The starting design was an antibody Fv, modelled against a largely helical patch on an HxlR family transcriptional regulator from Bacillales. Every structure here was computed rather than measured, and any effect on binding is likewise a prediction.

Target sequence: MKFEPDLCRVEDALNIIVGKWKPIILLHLLQAGTQRFSELKSHMPGITQKMLTKQLRELEEEDIVVRKVYAQVPPKVEYSITEYGRTLEPILHAMHEWGTKHQAHREQKERNTKTILE

Starting design: VH: EVQLVQSGAEVKKPGESLKISCKGSGYDFTSSWIGWVRQMPGKGLEWMGFISPYYSKINYAPSFQGQVTISADKSISTAYLQWSSLKASDTAMYYCARTGFFPNYRSYSSWGQGTLVTVSS VL: DIQMTQSPSSLSASVGDRVTITCRASQSILYYLAWYQQKPGKAPKLLIYAADKLQSGVPSRFSGSGSGTDFTLTISSLQPEDFATYYCQQTYNHPYTFGQGTKVEIK

Binder residues are marked HC (heavy chain) or LC (light chain), and unmarked residues belong to the target. Numbering runs sequentially along each chain rather than following an antibody scheme.

On one side of the site, HC W33, Y54 and Y55 covered the target's H28, Q31, A32 and H43, while HC K57 hydrogen-bonded to the backbone of T34. On the other, LC L30, Y31, Y32, Y92 and N93 gathered around the helix carrying E83, R86, E89 and P90. CDR-H3 spanned the two: HC F102 rested against L27, H93 and H96, and HC R106 both hydrogen-bonded to the target's L30 backbone and formed a salt bridge with E89.

The first design combined HC F102Q, LC L30Y and LC Y32W, and its predicted affinity fell sharply. It could not be placed reliably on the target, so there were no new contacts to inspect. Glutamine removed a hydrophobic ring from beside L27, and both LC replacements added bulk near R86, where the old LC Y32 had also hydrogen-bonded to E89. Any of these could have been responsible, and the starting design remained the current lead.

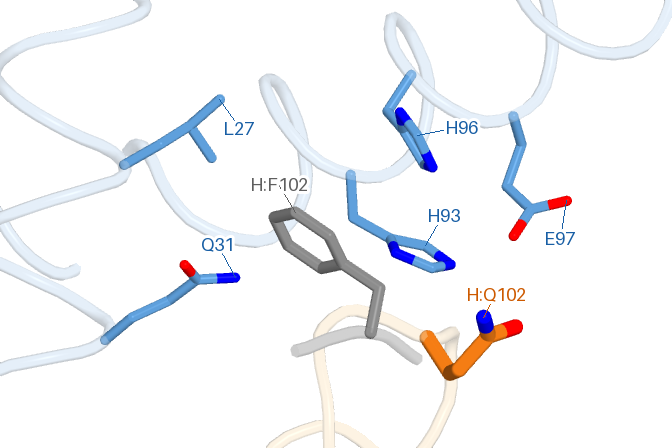
HC F102Q near the target's L27, H93 and H96, with the old side chain in gray, the new one in orange and target residues in blue. In every panel, a dashed line is a polar contact in that particular model; the text follows the consensus of the predictions, so the two can differ.

With HC W33F in place, the binder was predicted to outbind the current lead. This CDR-H1 residue lay against Q31 and A32 both before and after, so the contacts alone did not explain the gain. The smaller ring may simply have fitted more comfortably at the end of that target helix. The replacement was carried forward.

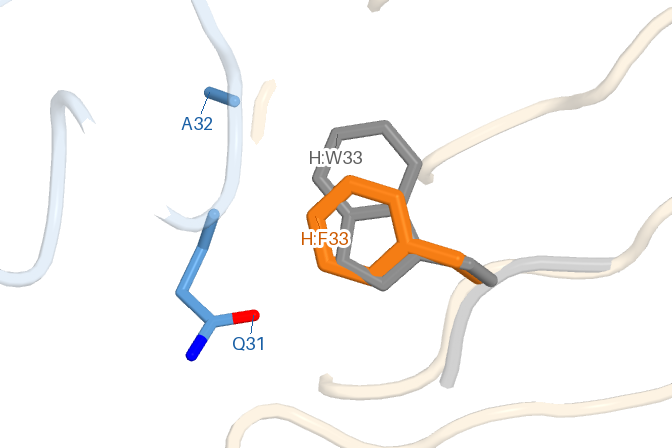
HC W33F beside the target's Q31 and A32.

LC Y92R left modelled binding about the same. The CDR-L3 tyrosine had leaned on R86 and hydrogen-bonded to it through its backbone, whereas arginine formed a salt bridge with E83. Several HC contacts shifted too. The new charge pair seemed only to make up for what was lost, and it was not kept.

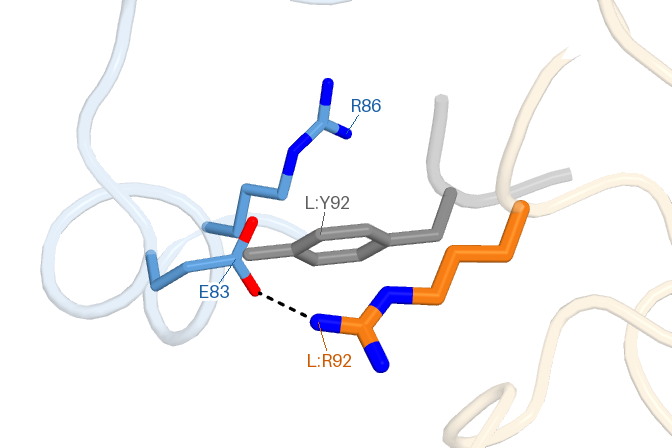
LC Y92R with the target's E83 and R86.

Judged against the current lead, HC Y54M also made little difference to predicted binding. The CDR-H2 tyrosine had rested on H43, while methionine only grazed H28 and H43. New contacts from HC F101 to H28 and from HC R106 to Q31 may have compensated. The tyrosine stayed.

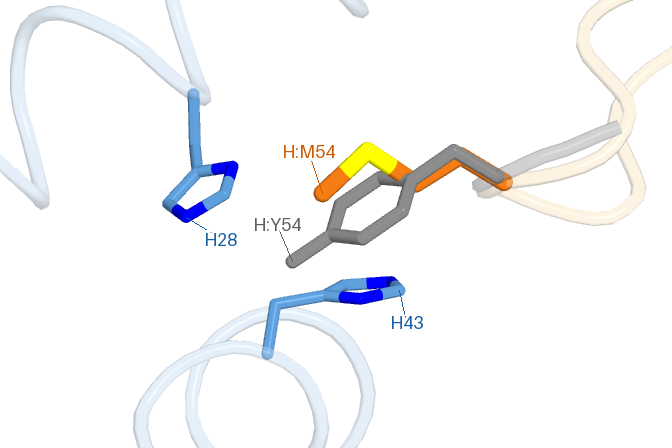
HC Y54M next to the target's H28 and H43.

With HC F102Y, computed affinity stayed roughly where it was. Tyrosine kept the contacts with L27 and H93, traded H96 for Q31 and L92, and hydrogen-bonded to Q31 and the backbone of L92 and H93. Meanwhile HC F101 lost its bond to Q31, and HC Y105 lost its packing against E89. The site apparently had room for a hydroxyl but offered no net reward for it, so phenylalanine remained.

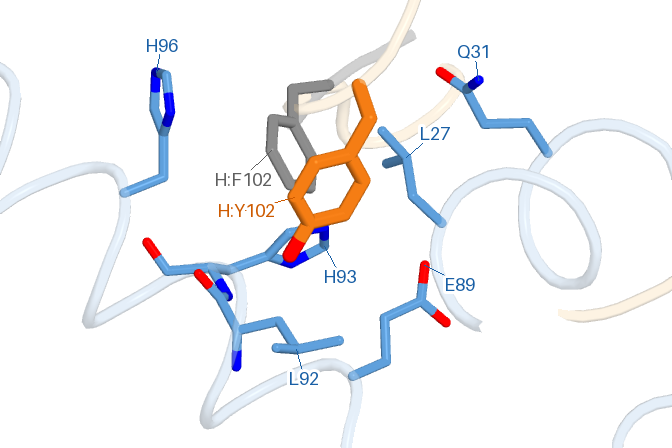
HC F102Y among the target's L27, Q31, L92, H93 and H96.

A design carrying LC L30K was predicted to match the current lead. Leucine in CDR-L1 had lain across E83 and R86, and lysine replaced that packing with a salt bridge to E83. As with LC Y92R, pairing with this glutamate brought no clear benefit, perhaps because surface charges are already well served by water. The lysine was not retained.

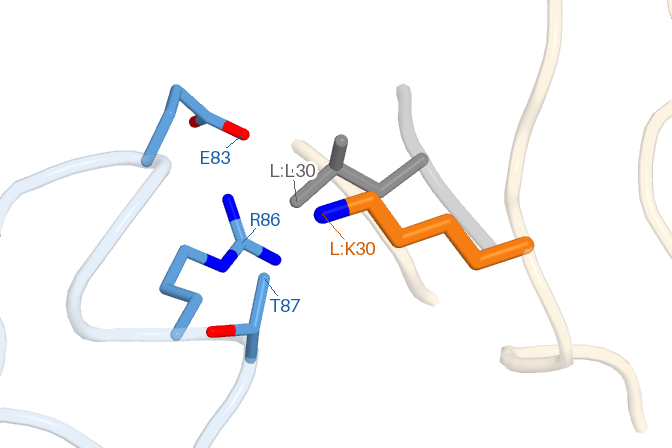
LC L30K near the target's E83, R86 and T87.

Together, HC Y55G, HC Y105N and LC Y92L greatly reduced predicted binding, and no dependable pose emerged. HC Y55 had hydrogen-bonded to H28 and covered H28, A32 and H43; HC Y105 had lain along E89 and H93; and LC Y92 had supported R86. Stripping aromatic surface from across the interface probably cost too much, although the loss could not be assigned to any one replacement. All were discarded.

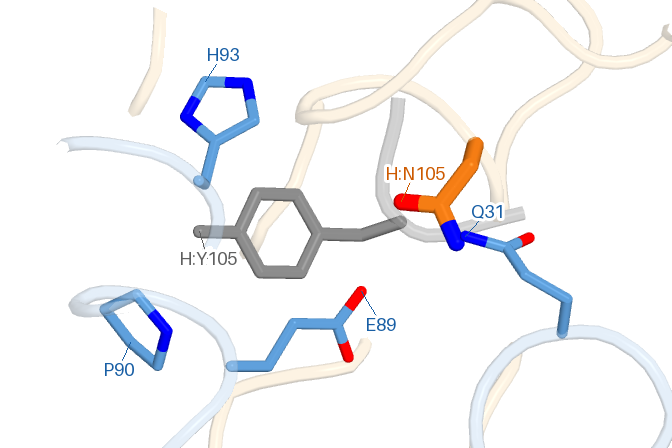
HC Y105N laid onto the earlier design's pose, with the target's Q31, E89, P90 and H93.

The combination of HC T99N, HC P103L and HC Y105F, all in CDR-H3, improved modelled binding. Proline at HC 103 had only brushed H93, but leucine reached H96 and hydrogen-bonded to H93 through its backbone. Unlike proline, leucine has a backbone NH to offer, and it also gives a loop more freedom. HC F105 kept the tyrosine's contacts with E89 and H93 and added P90, while HC N99 made only faint contact with Q31, where threonine had made nothing steady.

Closer hydrophobic coverage of the helix from P90 to H96 was a plausible cause, but no replacement was tested alone. All three entered the current lead.

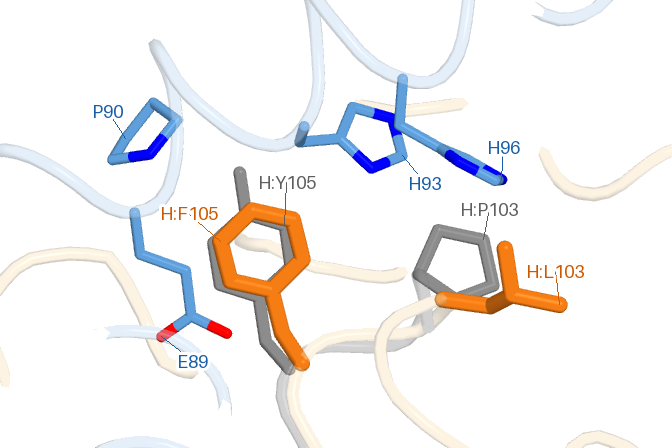
HC Y105F and HC P103L along the target's E89, P90, H93 and H96.

With HC G100Y, LC Y49F and LC Y92G, predicted affinity fell. HC G100 had lightly touched Q31, and the much larger tyrosine found no lasting partner. LC Y49, a framework residue, had by now come to rest against H93 and hydrogen-bond to it, and phenylalanine did neither. Glycine at LC 92 left R86 almost uncovered at that spot. Each replacement gave something up, so the blame could not be divided, and none was kept.

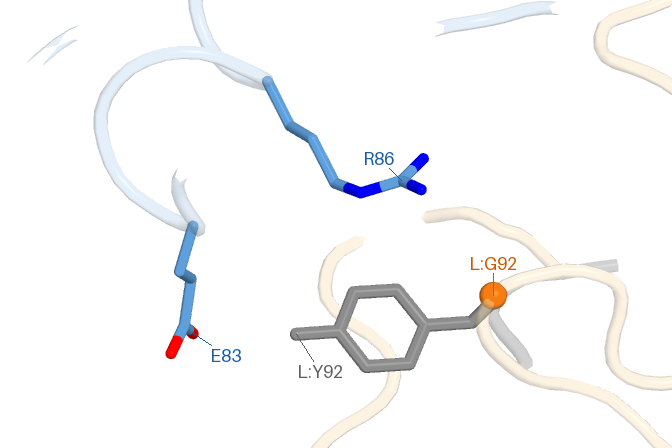
LC Y92G with the target's E83 and R86.

With LC H94R in place, the binder appeared in the predictions to match the current lead. The CDR-L3 histidine had no consistent target contact, and arginine merely skimmed Q31, A32 and G33. None of these offers a negative charge to pair with, which may be why the longer reach added little. Histidine stayed.

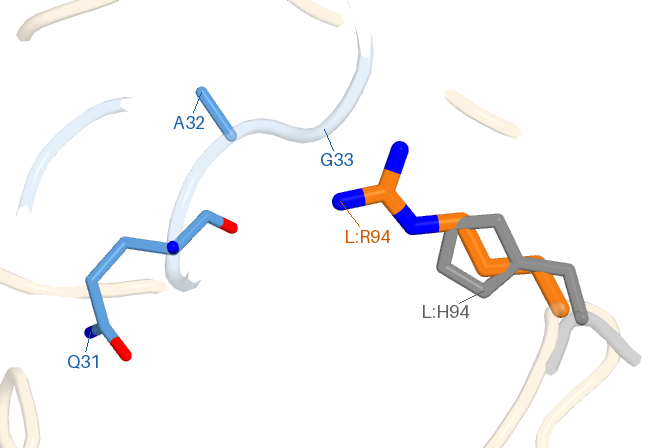
LC H94R near the target's Q31, A32 and G33.

HC F102I, HC L103I and LC Y92I together reduced computed binding. HC I102 still touched L27 but met Q31 through a backbone hydrogen bond instead of ring packing. HC I103 kept its bond to H93 and packed against L27, L92 and H93 rather than H96. LC I92 still lay against R86 but lost the backbone bond to it. With so much contact surviving, the cause was unclear, though isoleucine's branching close to the backbone may have constrained the loops. The current lead stood.

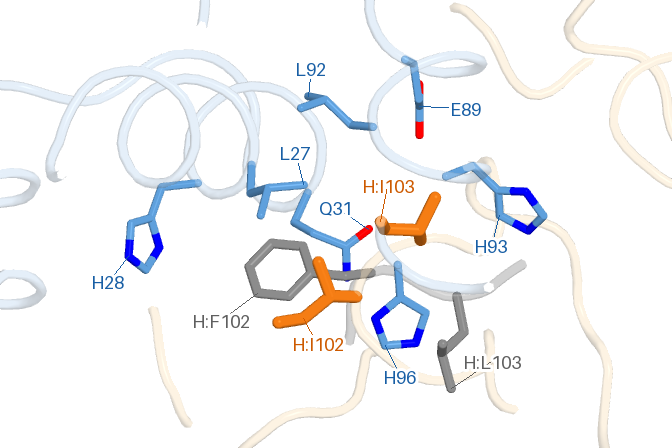
HC L103I and HC F102I among the target's L27, H28, Q31, L92, H93 and H96.

Relative to the current lead, HC Y54N weakened predicted binding. In that lead, the tyrosine covered H28 and H43 and hydrogen-bonded to H43, whereas asparagine scarcely reached H43. Since methionine had been tolerated earlier, the position seemed to prefer a sizeable, fairly nonpolar side chain without strictly needing a ring. Asparagine was dropped.

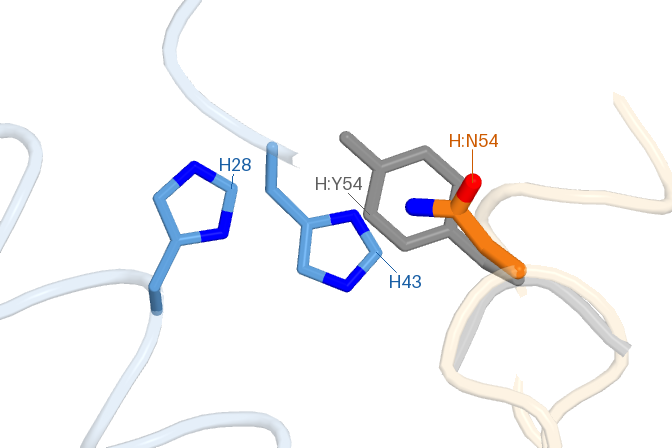
HC Y54N beside the target's H28 and H43.

With LC Y32E, modelled affinity was essentially unchanged. The tyrosine had rested on R86 and hydrogen-bonded to E89. Glutamate formed a salt bridge with R86 but also sat close to the like charge of E89, while the neighbouring LC Y31 picked up contacts with both. Attraction and repulsion may have roughly cancelled, a hazard wherever opposite charges sit a helical turn apart. The tyrosine was retained.

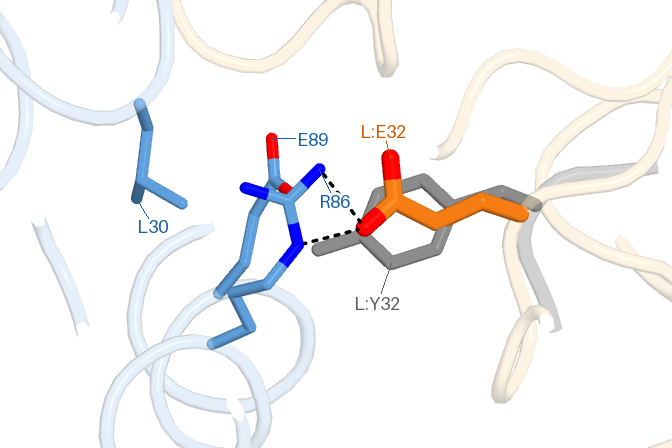
LC Y32E with the target's L30, R86 and E89.

A design with LC Y31F was predicted to outbind the current lead. The CDR-L1 tyrosine had touched P90 and hydrogen-bonded to the backbone of R86. Phenylalanine gave up that bond and settled against both T87 and P90. A helix's backbone carbonyls usually have partners within the helix already, so the bond may have been worth less than a closer nonpolar fit. This replacement joined the current lead.

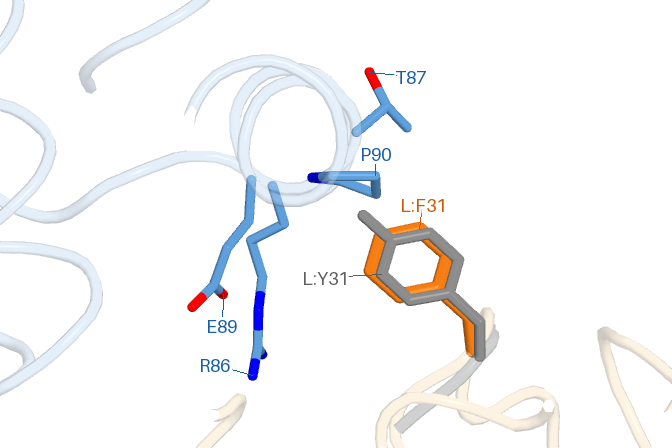
LC Y31F near the target's R86, T87, E89 and P90.

HC K57W, HC R106L and LC T91W together cut predicted binding severely and left no trustworthy pose. HC K57 had hydrogen-bonded to the backbone of A32 and T34, while HC R106 had tied together the target's L30 backbone, Q31 and E89. Leucine could supply none of those polar links, though it would remove a positive charge from beside R86. LC T91 had only just reached R86, and tryptophan may have crowded that space. The individual effects remained unknown, and all three were set aside.

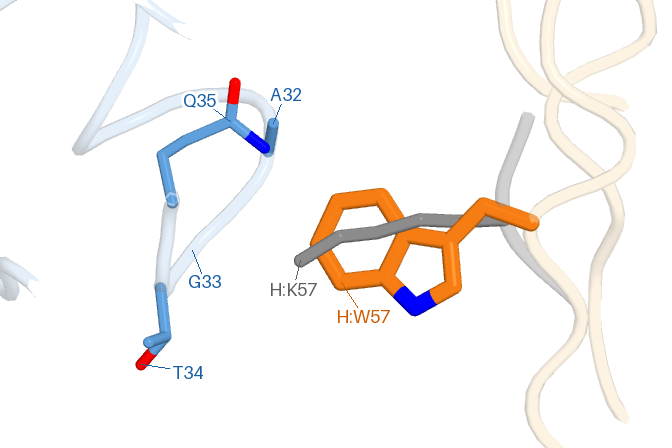
HC K57W laid onto the earlier design's pose, with the target's A32, G33, T34 and Q35.

Judged against the current lead, HC F33W, which restored the original residue, diminished computed binding. Tryptophan kept the packing against Q31 and added a hydrogen bond to its backbone, but lost A32. Elsewhere, HC G100 lost its backbone bond to Q31, LC Y49 its bond to H93, and LC K53 its contact with H93. The larger ring may have nudged the whole binder. The result agreed with the earlier swap in the opposite direction, and phenylalanine stayed.

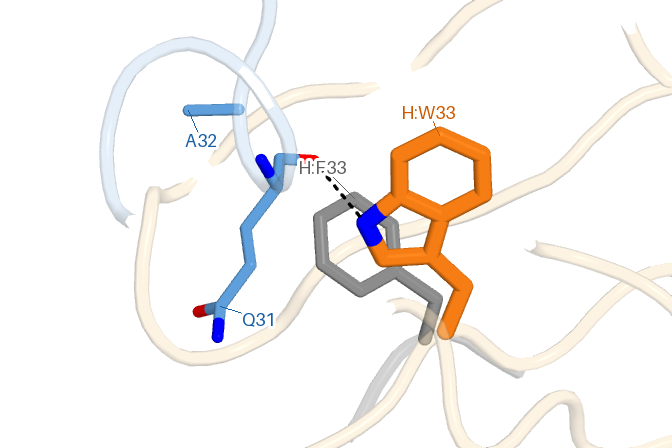
HC F33W beside the target's Q31 and A32.

The best design overall carried HC W33F, T99N, P103L and Y105F, together with LC Y31F. It was predicted to bind far better than the starting design, although its modelled interface was only moderately confident.

Final design: VH: EVQLVQSGAEVKKPGESLKISCKGSGYDFTSSFIGWVRQMPGKGLEWMGFISPYYSKINYAPSFQGQVTISADKSISTAYLQWSSLKASDTAMYYCARNGFFLNFRSYSSWGQGTLVTVSS VL: DIQMTQSPSSLSASVGDRVTITCRASQSILFYLAWYQQKPGKAPKLLIYAADKLQSGVPSRFSGSGSGTDFTLTISSLQPEDFATYYCQQTYNHPYTFGQGTKVEIK

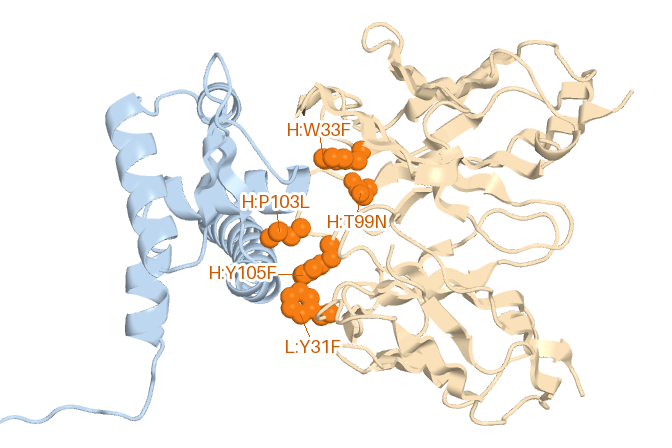
The whole final complex, with the target in pale blue, the binder in pale orange and side chains that differ from the start as orange spheres.

For this target, the predictions favored well-fitted nonpolar side chains around a few polar anchors. The clearest preferences were phenylalanine at HC 33, against Q31 and A32, and at LC 31, against T87 and P90. In CDR-H3 they favored, as a set, HC N99, HC L103 against L27, L92, H93 and H96, and HC F105 along E89, P90 and H93. HC 54 did best with a large side chain near H28 and H43, and HC 102 accepted phenylalanine or tyrosine.

The polar anchors were HC Y55 at H28, HC K57 at the backbone of A32 and T34, HC R106 between the target's L30, Q31 and E89, and LC Y49 at H93. Each was replaced only alongside other residues, so keeping them is prudent rather than proven. Added salt bridges to E83 or R86 brought no predicted gain, and an extra hydrogen bond was no guarantee of one. The predictions argued against tryptophan at HC 33, a short polar residue at HC 54, and removing several contacting aromatics or polar anchors at once.